# Fitting an antibody Fv to a charged site on a phage protein

How do you grip a surface where acids and bases sit side by side, mixed with exposed backbone and hydrophobic patches? A charge placed to meet one neighbor may repel the next. That is the problem our target, a phage protein, poses to an antibody Fv.

Here is the target: MIEIDIKADLERLTGLSAYPVALPSSVLEGIVYQRISDPKMITGLAKTSLVQARFQITFQIPNDYSKALKLEKTVLSAWEGITHGYIGSYPVQAVQRGNFIQYKEEQTENRVIWRVTRDFIMTYPEDAE

And here is the starting design: VH: QVQLVESGGGVVRPGRSLRLSCAASGFTISDDKMNWVRQAPGKGLEWVAYIESIVGDKYYRDSVKGRFTISRDDSKNTLYLQMNSLRTEDTAVYYCAREYTEFIPGVGYVDRIDVWGLGTTVTVSS VL: DIVMTQSPLSLSVTPGEPASISCRSSQSLTRSNGKSMLDWYLQKPGHSPQLLIYLASNRFSGVPDRFSGSGSGTEYTLKISRVEAEDVGVYYCMQDYDFPYTFGQGTKLEIK

Computed backbone of the complex, before any changes:
């Protein structure tokens, strides 16, 4: 599953722990990855297992917006523009940048949580291993 | 070369105000987190205030909340500490300090206070 | 507020001999990724503080290898393998785990 390689590569690139769908309640600083959609591609050639999946990557950082932006930029620079390459050990045909969303959550007088979210559009064979 | 130079300290009576300045060179002050740290005569270090990079969210130690304001002027590359309603216990050397975020291979993104100014002295006495 | 407690508060050391300073926090400084948000500073007489160790064990650029840091959770140690004359000053631990940032009381190191 590509999610195993996404998790590993996010952790390698940033030094933060990455989690599917949501951070555990005990975790203030980390990365969330989530598959949003994965429609099959029609290529007009022989049968393929290619999907064009949308993955949403959220960088959650307390009190430091600049750090959240730096982390997003690091992953963006590593992944966007991959063509016939890999995420970790998972083969991908293409990775493109998608939408960008930011949230500020004021939890207490001394704690603001920043969530910087970038979508990646990944084209890959869904049955690869 | 990254450098921080404080100014604006002095001797004042309780209840009065002072504004400290910290001129930064060698980096853009809005790109990094900035701190004020103070040291009373013969005492240890005490964190006072912090301003977040870019958007400039501010945090203070409890004993100065409502009296002190950290700010910066990006056009002058200068950090400020406005100190109102000064008390004798505010007597200290005040340092400005940069808190820098850097990617370190094998470690990840790291925050650390890496550069300190020389300090400016504030004396509050009757 | 996280309370940082250093011991000893004062050290007198013969040049060339080791020194050890401990720092204890009132709660864990270790985040879920295993990183401990604990830094060590030296303030030499008449000078502003300078960073020695960050994330409990990493030497800052230009810091001699006779300085080493260790620890996790609530207990941390700074060691100097062979004290030299330029090591004189006050050593502080600081946590940046949560606001307000807090320092230990300081440990004054002197040469016998």
């Amino acid at each position: 599953m590509i999610e195993i390689d996404i998790k590993a590569d996010l952790e390698r690139l940033t030094g933060l722990s990455a989690y599917p769908v949501a951070l555990p309640s005990s975790v203030l600083e980390g990365i969330v990855y989530q598959r949003i959609s994965d429609p099959k591609m029609i290529t007009g050639l022989a049968k393929t297992s290619l999907v064009q999946a949308r993955f949403q990557i959220t960088f959650q950082i307390p009190n430091d917006y600049s750090k959240a932006l730096k982390l997003e930029k690091t992953v963006l620079s590593a992944w966007e523009g991959i063509t016939h390459g890999y995420i970790g050990s998972y083969p991908v045909q293409a990775v493109q940048r998608g939408n960008f969303i930011q949230y500020k959550e004021e939890q207490t007088e001394n704690r603001v949580i920043w969530r910087v979210t970038r979508d990646f559009i990944m084209t890959y064979p869904e049955d690869a291993e | 070369q990254v450098q921080l130079v404080e100014s604006g300290g002095g001797v004042v009576r309780p209840g009065r105000s002072l504004r400290l300045s910290c001129a930064a060179s060698g980096f853009t002050i809005s790109d990094d987190k900035m701190n004020w740290v103070r040291q009373a005569p013969g005492k240890g270090l005490e964190w006072v205030a912090y301003i977040e990079s870019i958007v400039g969210d501010k945090y203070y130690r409890d004993s100065v909340k409502g009296r002190f304001t950290i700010s910066r002027d990006d056009s002058k590359n200068t950090l400020y500490l406005q100190m109102n309603s000064l008390r004798t216990e505010d007597t200290a050397v005040y340092y400005c300090a940069r808190e820098y975020t850097e990617f370190i291979p094998g470690v990840g993104y790291v925050d650390r206070i890496d550069v300190w100014g020389l300090g400016t002295t504030v004396t509050v006495s009757s | 507020d996280i309370v940082m407690t250093q011991s000893p508060l004062s050290l007198s050391v013969t040049p060339g001999e080791p020194a050890s300073i401990s720092c204890r926090s009132s709660q864990s400084l270790t985040r879920s990724n295993g990183k401990s948000m604990l830094d060590w500073y030296l303030q030499k007489p008449g000078h502003s503080p300078q960073l020695l160790i960050y994330l409990a064990s990493n030497r800052f650029s230009g810091v001699p290898d006779r300085f080493s840091g260790s620890g996790s959770g609530t207990e941390y140690t700074l060691k100097i393998s062979r004290v030299e004359a330029e090591d004189v000053g006050v050593y502080y631990c600081m946590q940046d785990y949560d606001f307000p940032y807090t320092f230990g009381q300081g440990t004054k190191l002197e040469i016998k």

Every structure and outcome that follows is a computed prediction, and none is a laboratory measurement. Binder residues carry HC or LC, for heavy or light chain, while residues without a prefix belong to the target. Numbering runs sequentially along each chain. Each variant is made from, and compared with, the current lead, the best design so far.

## HC E52V and HC D57G

We begin in CDR-H2. HC E52 hydrogen-bonds to the backbone of Y65 and S66 and rests against Y65, although it lies near another acid, D64. HC D57 forms a salt bridge with K104.

With valine and glycine in their places, computed binding goes down sharply. No reliable pose emerges, so we can only infer that the polar contacts matter, without knowing which edit costs more.

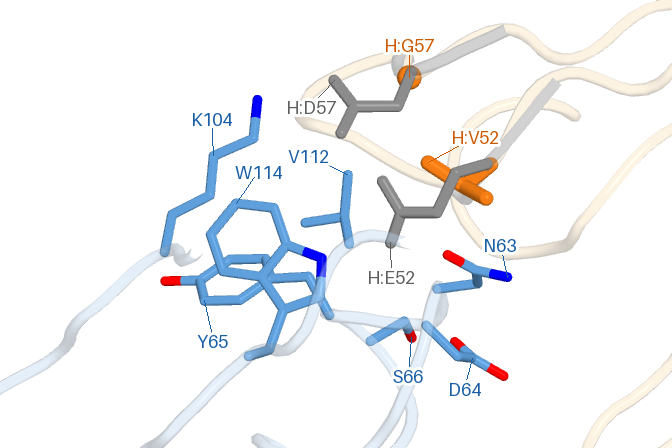
HC E52V and HC D57G laid onto the current lead's pose near D64, Y65, S66 and K104, with old side chains gray, new ones orange and target residues blue. Dashes in these pictures mark polar contacts in a single prediction; the text follows the consensus of the predictions, so the two can differ.

## HC E52G and LC S32F

Now HC E52 loses its backbone-binding side chain altogether, while LC S32, which touches V27 from CDR-L1, becomes phenylalanine.

The variant comes out behind in the prediction, and its placement is uncertain. Missing hydrogen bonds or crowding near V27 could each be responsible.

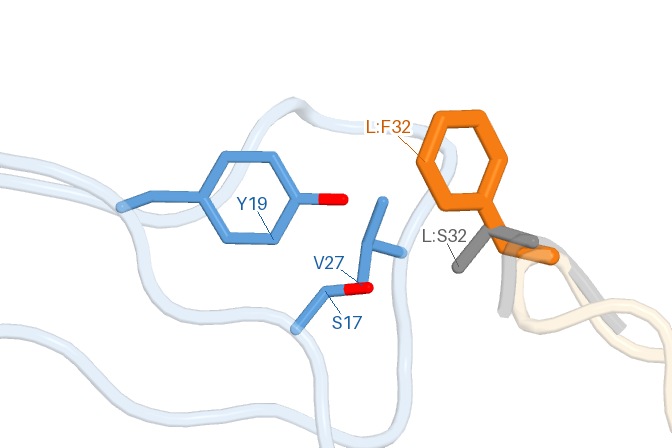
LC S32F beside S17, Y19 and V27.

## LC S32T and LC F60D

Here LC S32, against V27, gains a methyl group. LC F60, a CDR-L2 residue with no lasting target contact, becomes aspartate.

Predicted affinity falls. Without a dependable model of the complex, we cannot separate the two effects.

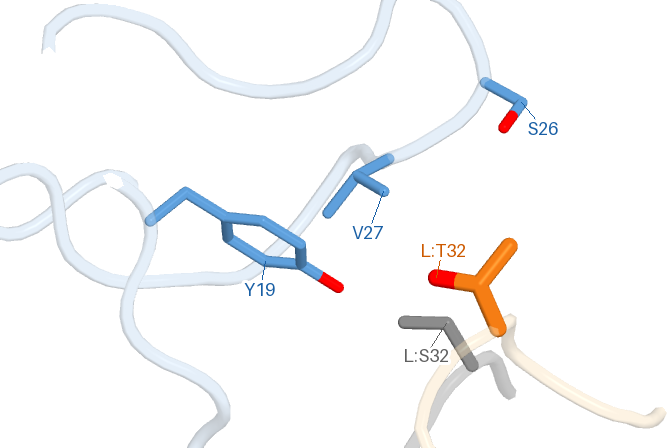
LC S32T beside Y19, S26 and V27.

## LC S32T

What about the threonine alone, replacing the serine that leans on V27?

It is inferior by the score, and its pose is unsettled. Threonine keeps the hydroxyl, so the added branch may fit poorly in the loop as it stands.

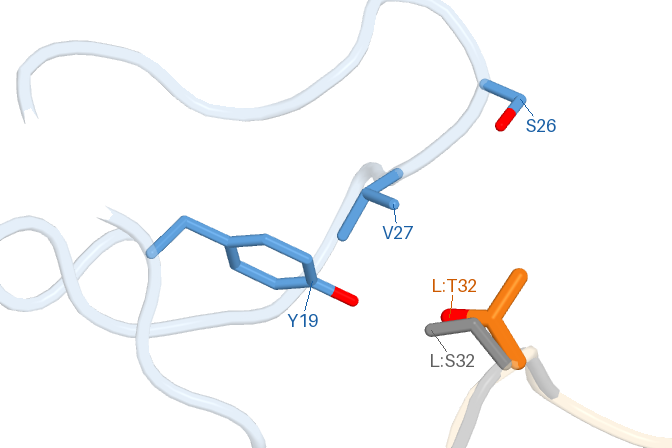
The single edit LC S32T, with Y19, S26 and V27.

## HC G108L and HC D111G

We move to CDR-H3. HC G108, which only grazes T14 and G15, becomes leucine. HC D111, salt-bridged to K67 and close to D64, becomes glycine.

The pair is expected to reduce affinity greatly, and yields no trustworthy geometry. Removing the salt bridge and putting bulk where glycine was are both plausible causes.

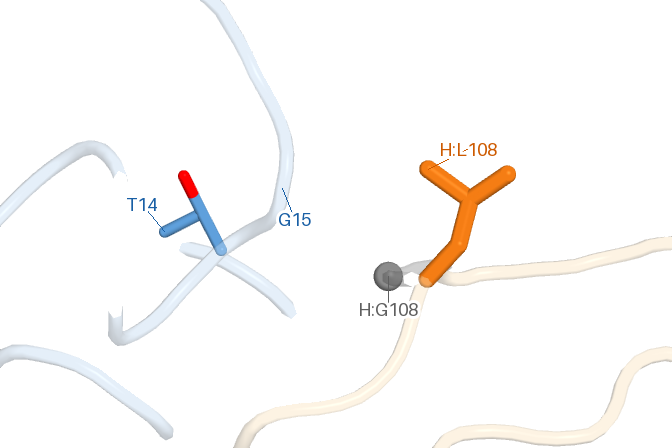
HC G108L next to T14 and G15.

## HC V107S and LC R59L

Serine replaces HC V107 in CDR-H3, and leucine replaces LC R59 in CDR-L2. Neither original residue consistently touches the target.

Computed binding is essentially unchanged, and the edits are not kept. The new residues also stay clear of the target. Elsewhere, HC I54 slips off Y65 and HC V55 off W114, at no evident net cost.

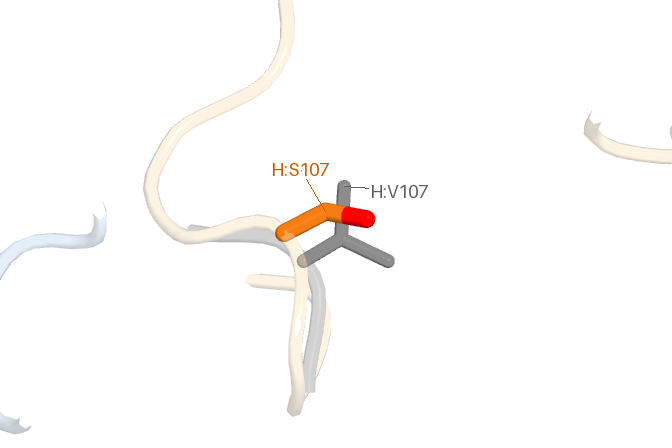
HC V107S, with no target residue near enough to draw.

## HC D111F and LC S32G

HC D111, the partner of K67, becomes phenylalanine, and LC S32 gives up the side chain that meets V27.

This variant comes out far behind in the prediction, with no convincing pose. A neutral ring cannot make the salt bridge, though the glycine may contribute as well.

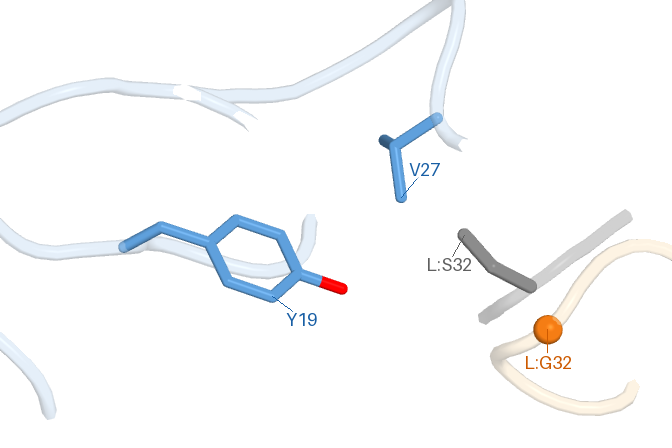
LC S32G laid onto the current lead's pose, near Y19 and V27.

## HC D111I

Next is a single edit, isoleucine for HC D111. The aspartate has both an opposite charge, K67, and a like charge, D64, nearby.

Predicted affinity falls steeply, and the binder cannot be placed reliably. All three replacements here remove the charge and accompany large losses, suggesting that pairing with K67 outweighs repulsion from D64.

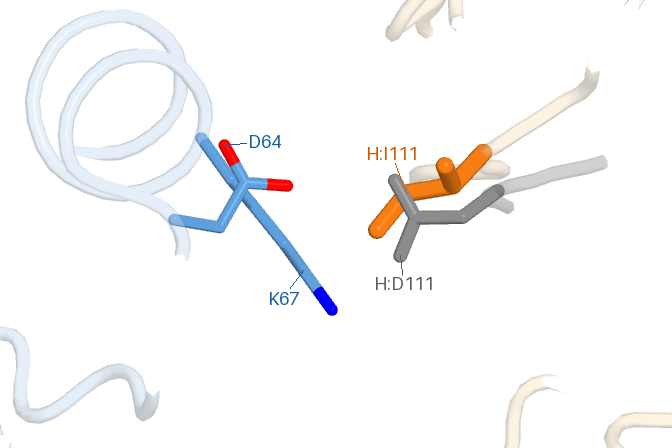
HC D111I with D64 and K67.

## LC D98W and LC F99H

In CDR-L3, LC D98 forms a salt bridge with R111, and LC F99 lies against N63 and N110. They become tryptophan and histidine.

The prediction is about level, so the current lead stands. LC W98 rests on R111, and LC H99 touches and hydrogen-bonds to N63, while other contacts come and go. The new interactions seem roughly to repay those lost.

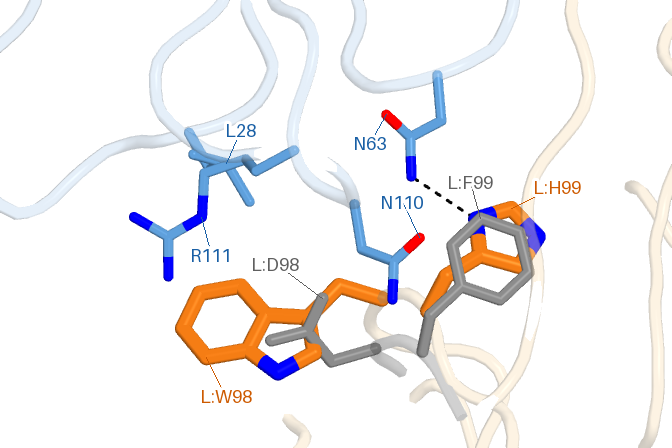
LC D98W and LC F99H among L28, N63, N110 and R111.

## HC E52Y and HC I54Y

Two tyrosines enter CDR-H2. They replace HC E52, which binds the backbone of Y65 and S66, and HC I54, which sits against those same residues.

The result is far inferior by the score. We have no firm pose to inspect, but two large rings may be too much beside this helix, and the glutamate's hydrogen bonds may be missed.

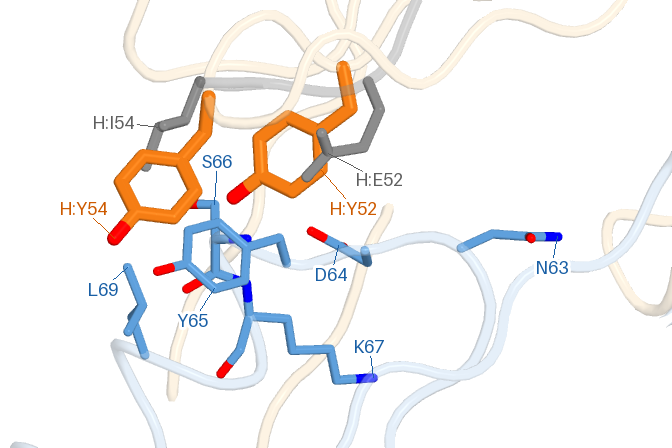
HC E52Y and HC I54Y laid onto the current lead's pose, near D64, Y65, S66 and L69.

## LC N33E and LC D98Q

LC N33 in CDR-L1, which just brushes G15, L16 and S17, becomes glutamate. LC D98, the salt-bridge partner of R111, becomes glutamine.

Computed binding goes up, and this becomes the current lead. LC E33 settles against L16, despite the nearby acid E29, and LC Q98 hydrogen-bonds to R111. A few heavy-chain contacts lapse, including the bond from HC E52 to the Y65 backbone. Apparently R111 can accept a neutral partner, but neither edit can claim the gain alone.

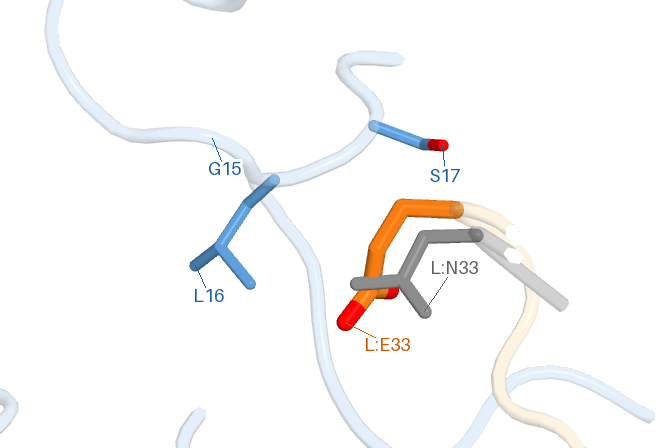
LC N33E alongside G15, L16 and S17.

## LC T30V and LC S32T

On this new background, LC T30, which has no regular target contact, becomes valine. LC S32, still against V27, becomes threonine.

The variant comes out ahead in the prediction, and both edits carry forward. LC V30 stays off the target, but LC T32 nestles against L16 and hydrogen-bonds to the backbone of S17 and E29. LC E33 is no longer close to E29, and HC Y109 trades contact with K70 for packing and a backbone hydrogen bond with T14.

Remember that LC S32T alone lowers predicted affinity in the starting design. The surrounding edits probably reposition the loop so that threonine fits.

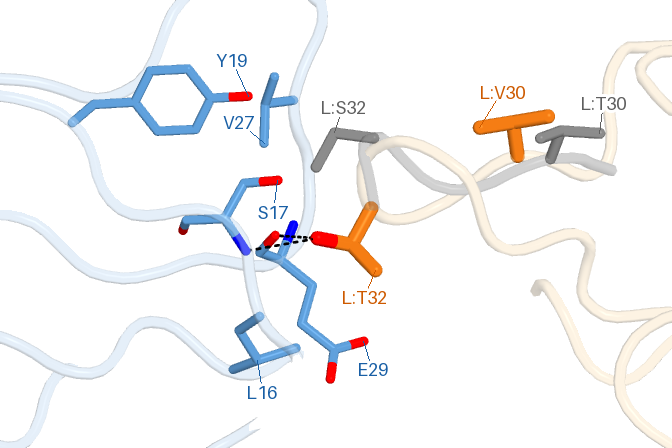
LC S32T and LC T30V, with L16, S17, Y19, V27 and E29.

## HC G108Q

Glutamine now replaces HC G108, which makes only glancing contact with T14 and G15.

Computed binding goes down a long way. The glutamine hardly engages T14, while HC Y109 loses its hold on that residue and HC D111 stops packing against K67. Glycine may allow a loop shape that larger residues disturb, which would also fit the leucine variant.

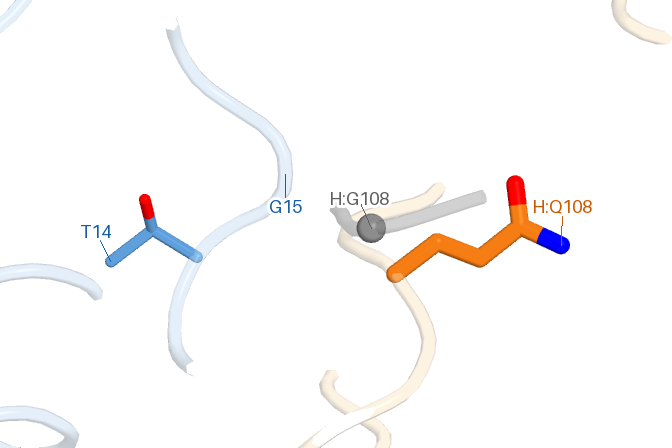
HC G108Q next to T14 and G15.

## HC E52S and LC Q98V

HC E52, now bonded to the S66 backbone and still near D64, becomes serine. LC Q98, hydrogen-bonded to R111, becomes valine.

These edits are expected to reduce affinity. HC S52 scarcely reaches N63, and LC V98 only skims L28 and R111. Each position gives up a hydrogen bond, so either could explain the loss.

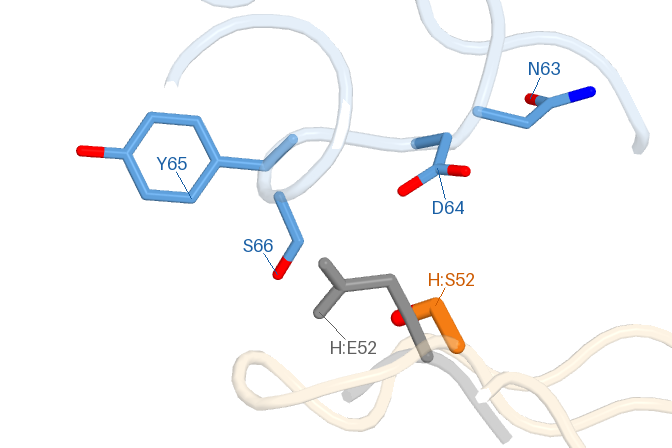
HC E52S facing N63, D64, Y65 and S66.

## HC Y50F

This edit removes the hydroxyl from HC Y50 in CDR-H2, which in the current lead only lightly touches N63 and D64.

Predicted affinity holds steady, and tyrosine stays. The phenylalanine grazes N63, while HC E52 exchanges its S66 bond for contact with D64. The hydroxyl seems to add little in this background.

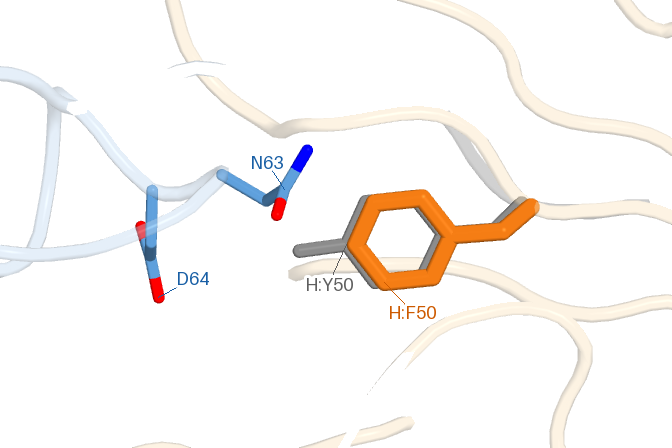
HC Y50F near N63 and D64.

## HC G56D

HC G56, also in CDR-H2, has no persistent contact with the target. It becomes aspartate.

Predicted affinity rises, and the edit is kept. The aspartate makes no steady contact either, so its own interactions do not explain the gain. Its neighbors change, however: HC Y50 bonds to the N63 backbone, and HC E52 leaves S66 to rest on N63 and hydrogen-bond to W114. An indirect effect on loop shape is plausible.

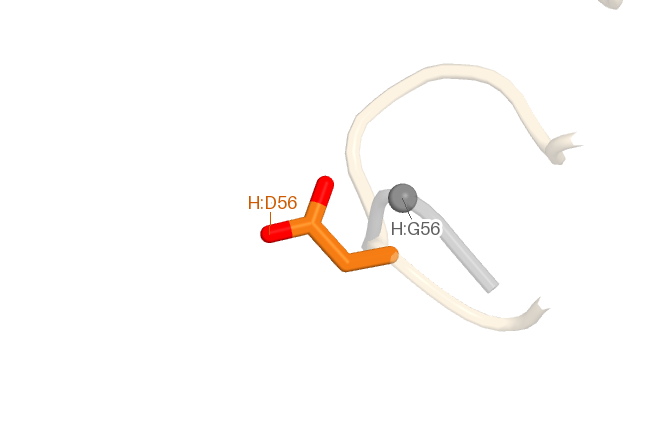
HC G56D, with no target residue within drawing range.

## What this target wants from a binder

The best design overall carries HC G56D, LC T30V, LC S32T, LC N33E and LC D98Q. It comes out far ahead of the start in the prediction, with a confidently modelled interface.

Here is its sequence: VH: QVQLVESGGGVVRPGRSLRLSCAASGFTISDDKMNWVRQAPGKGLEWVAYIESIVDDKYYRDSVKGRFTISRDDSKNTLYLQMNSLRTEDTAVYYCAREYTEFIPGVGYVDRIDVWGLGTTVTVSS VL: DIVMTQSPLSLSVTPGEPASISCRSSQSLVRTEGKSMLDWYLQKPGHSPQLLIYLASNRFSGVPDRFSGSGSGTEYTLKISRVEAEDVGVYYCMQDYQFPYTFGQGTKLEIK

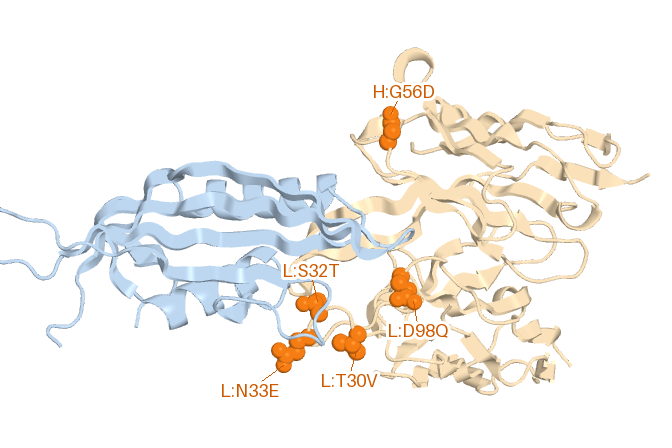
The whole final complex, with the target pale blue, the binder pale orange and side chains that differ from the start as orange spheres.

On the heavy chain, the predictions favor matched charges. HC D111 pairs with K67, the best-supported case, while HC D57 meets K104, HC K33 meets D64 and HC K65 meets E109. They also favor glutamate at HC 52 for hydrogen bonding, though it is never edited alone. Aliphatic HC I54 and HC V55 cover Y65, HC Y59 holds N63, and HC Y109 spans T14, L71 and T74.

On the light chain, they favor a CDR-L1 that engages target backbone, through LC R31, LC E33, LC K35 and, with suitable neighbors, LC T32. LC F99 covers N63 and N110, and neutral glutamine at LC 98 suffices for R111.

The predictions argue against bulk at HC 108, and against removing the acids at HC 52 and HC 111 merely because D64 is close. They favor judging each charge by all its partners, and each edit within its own loop.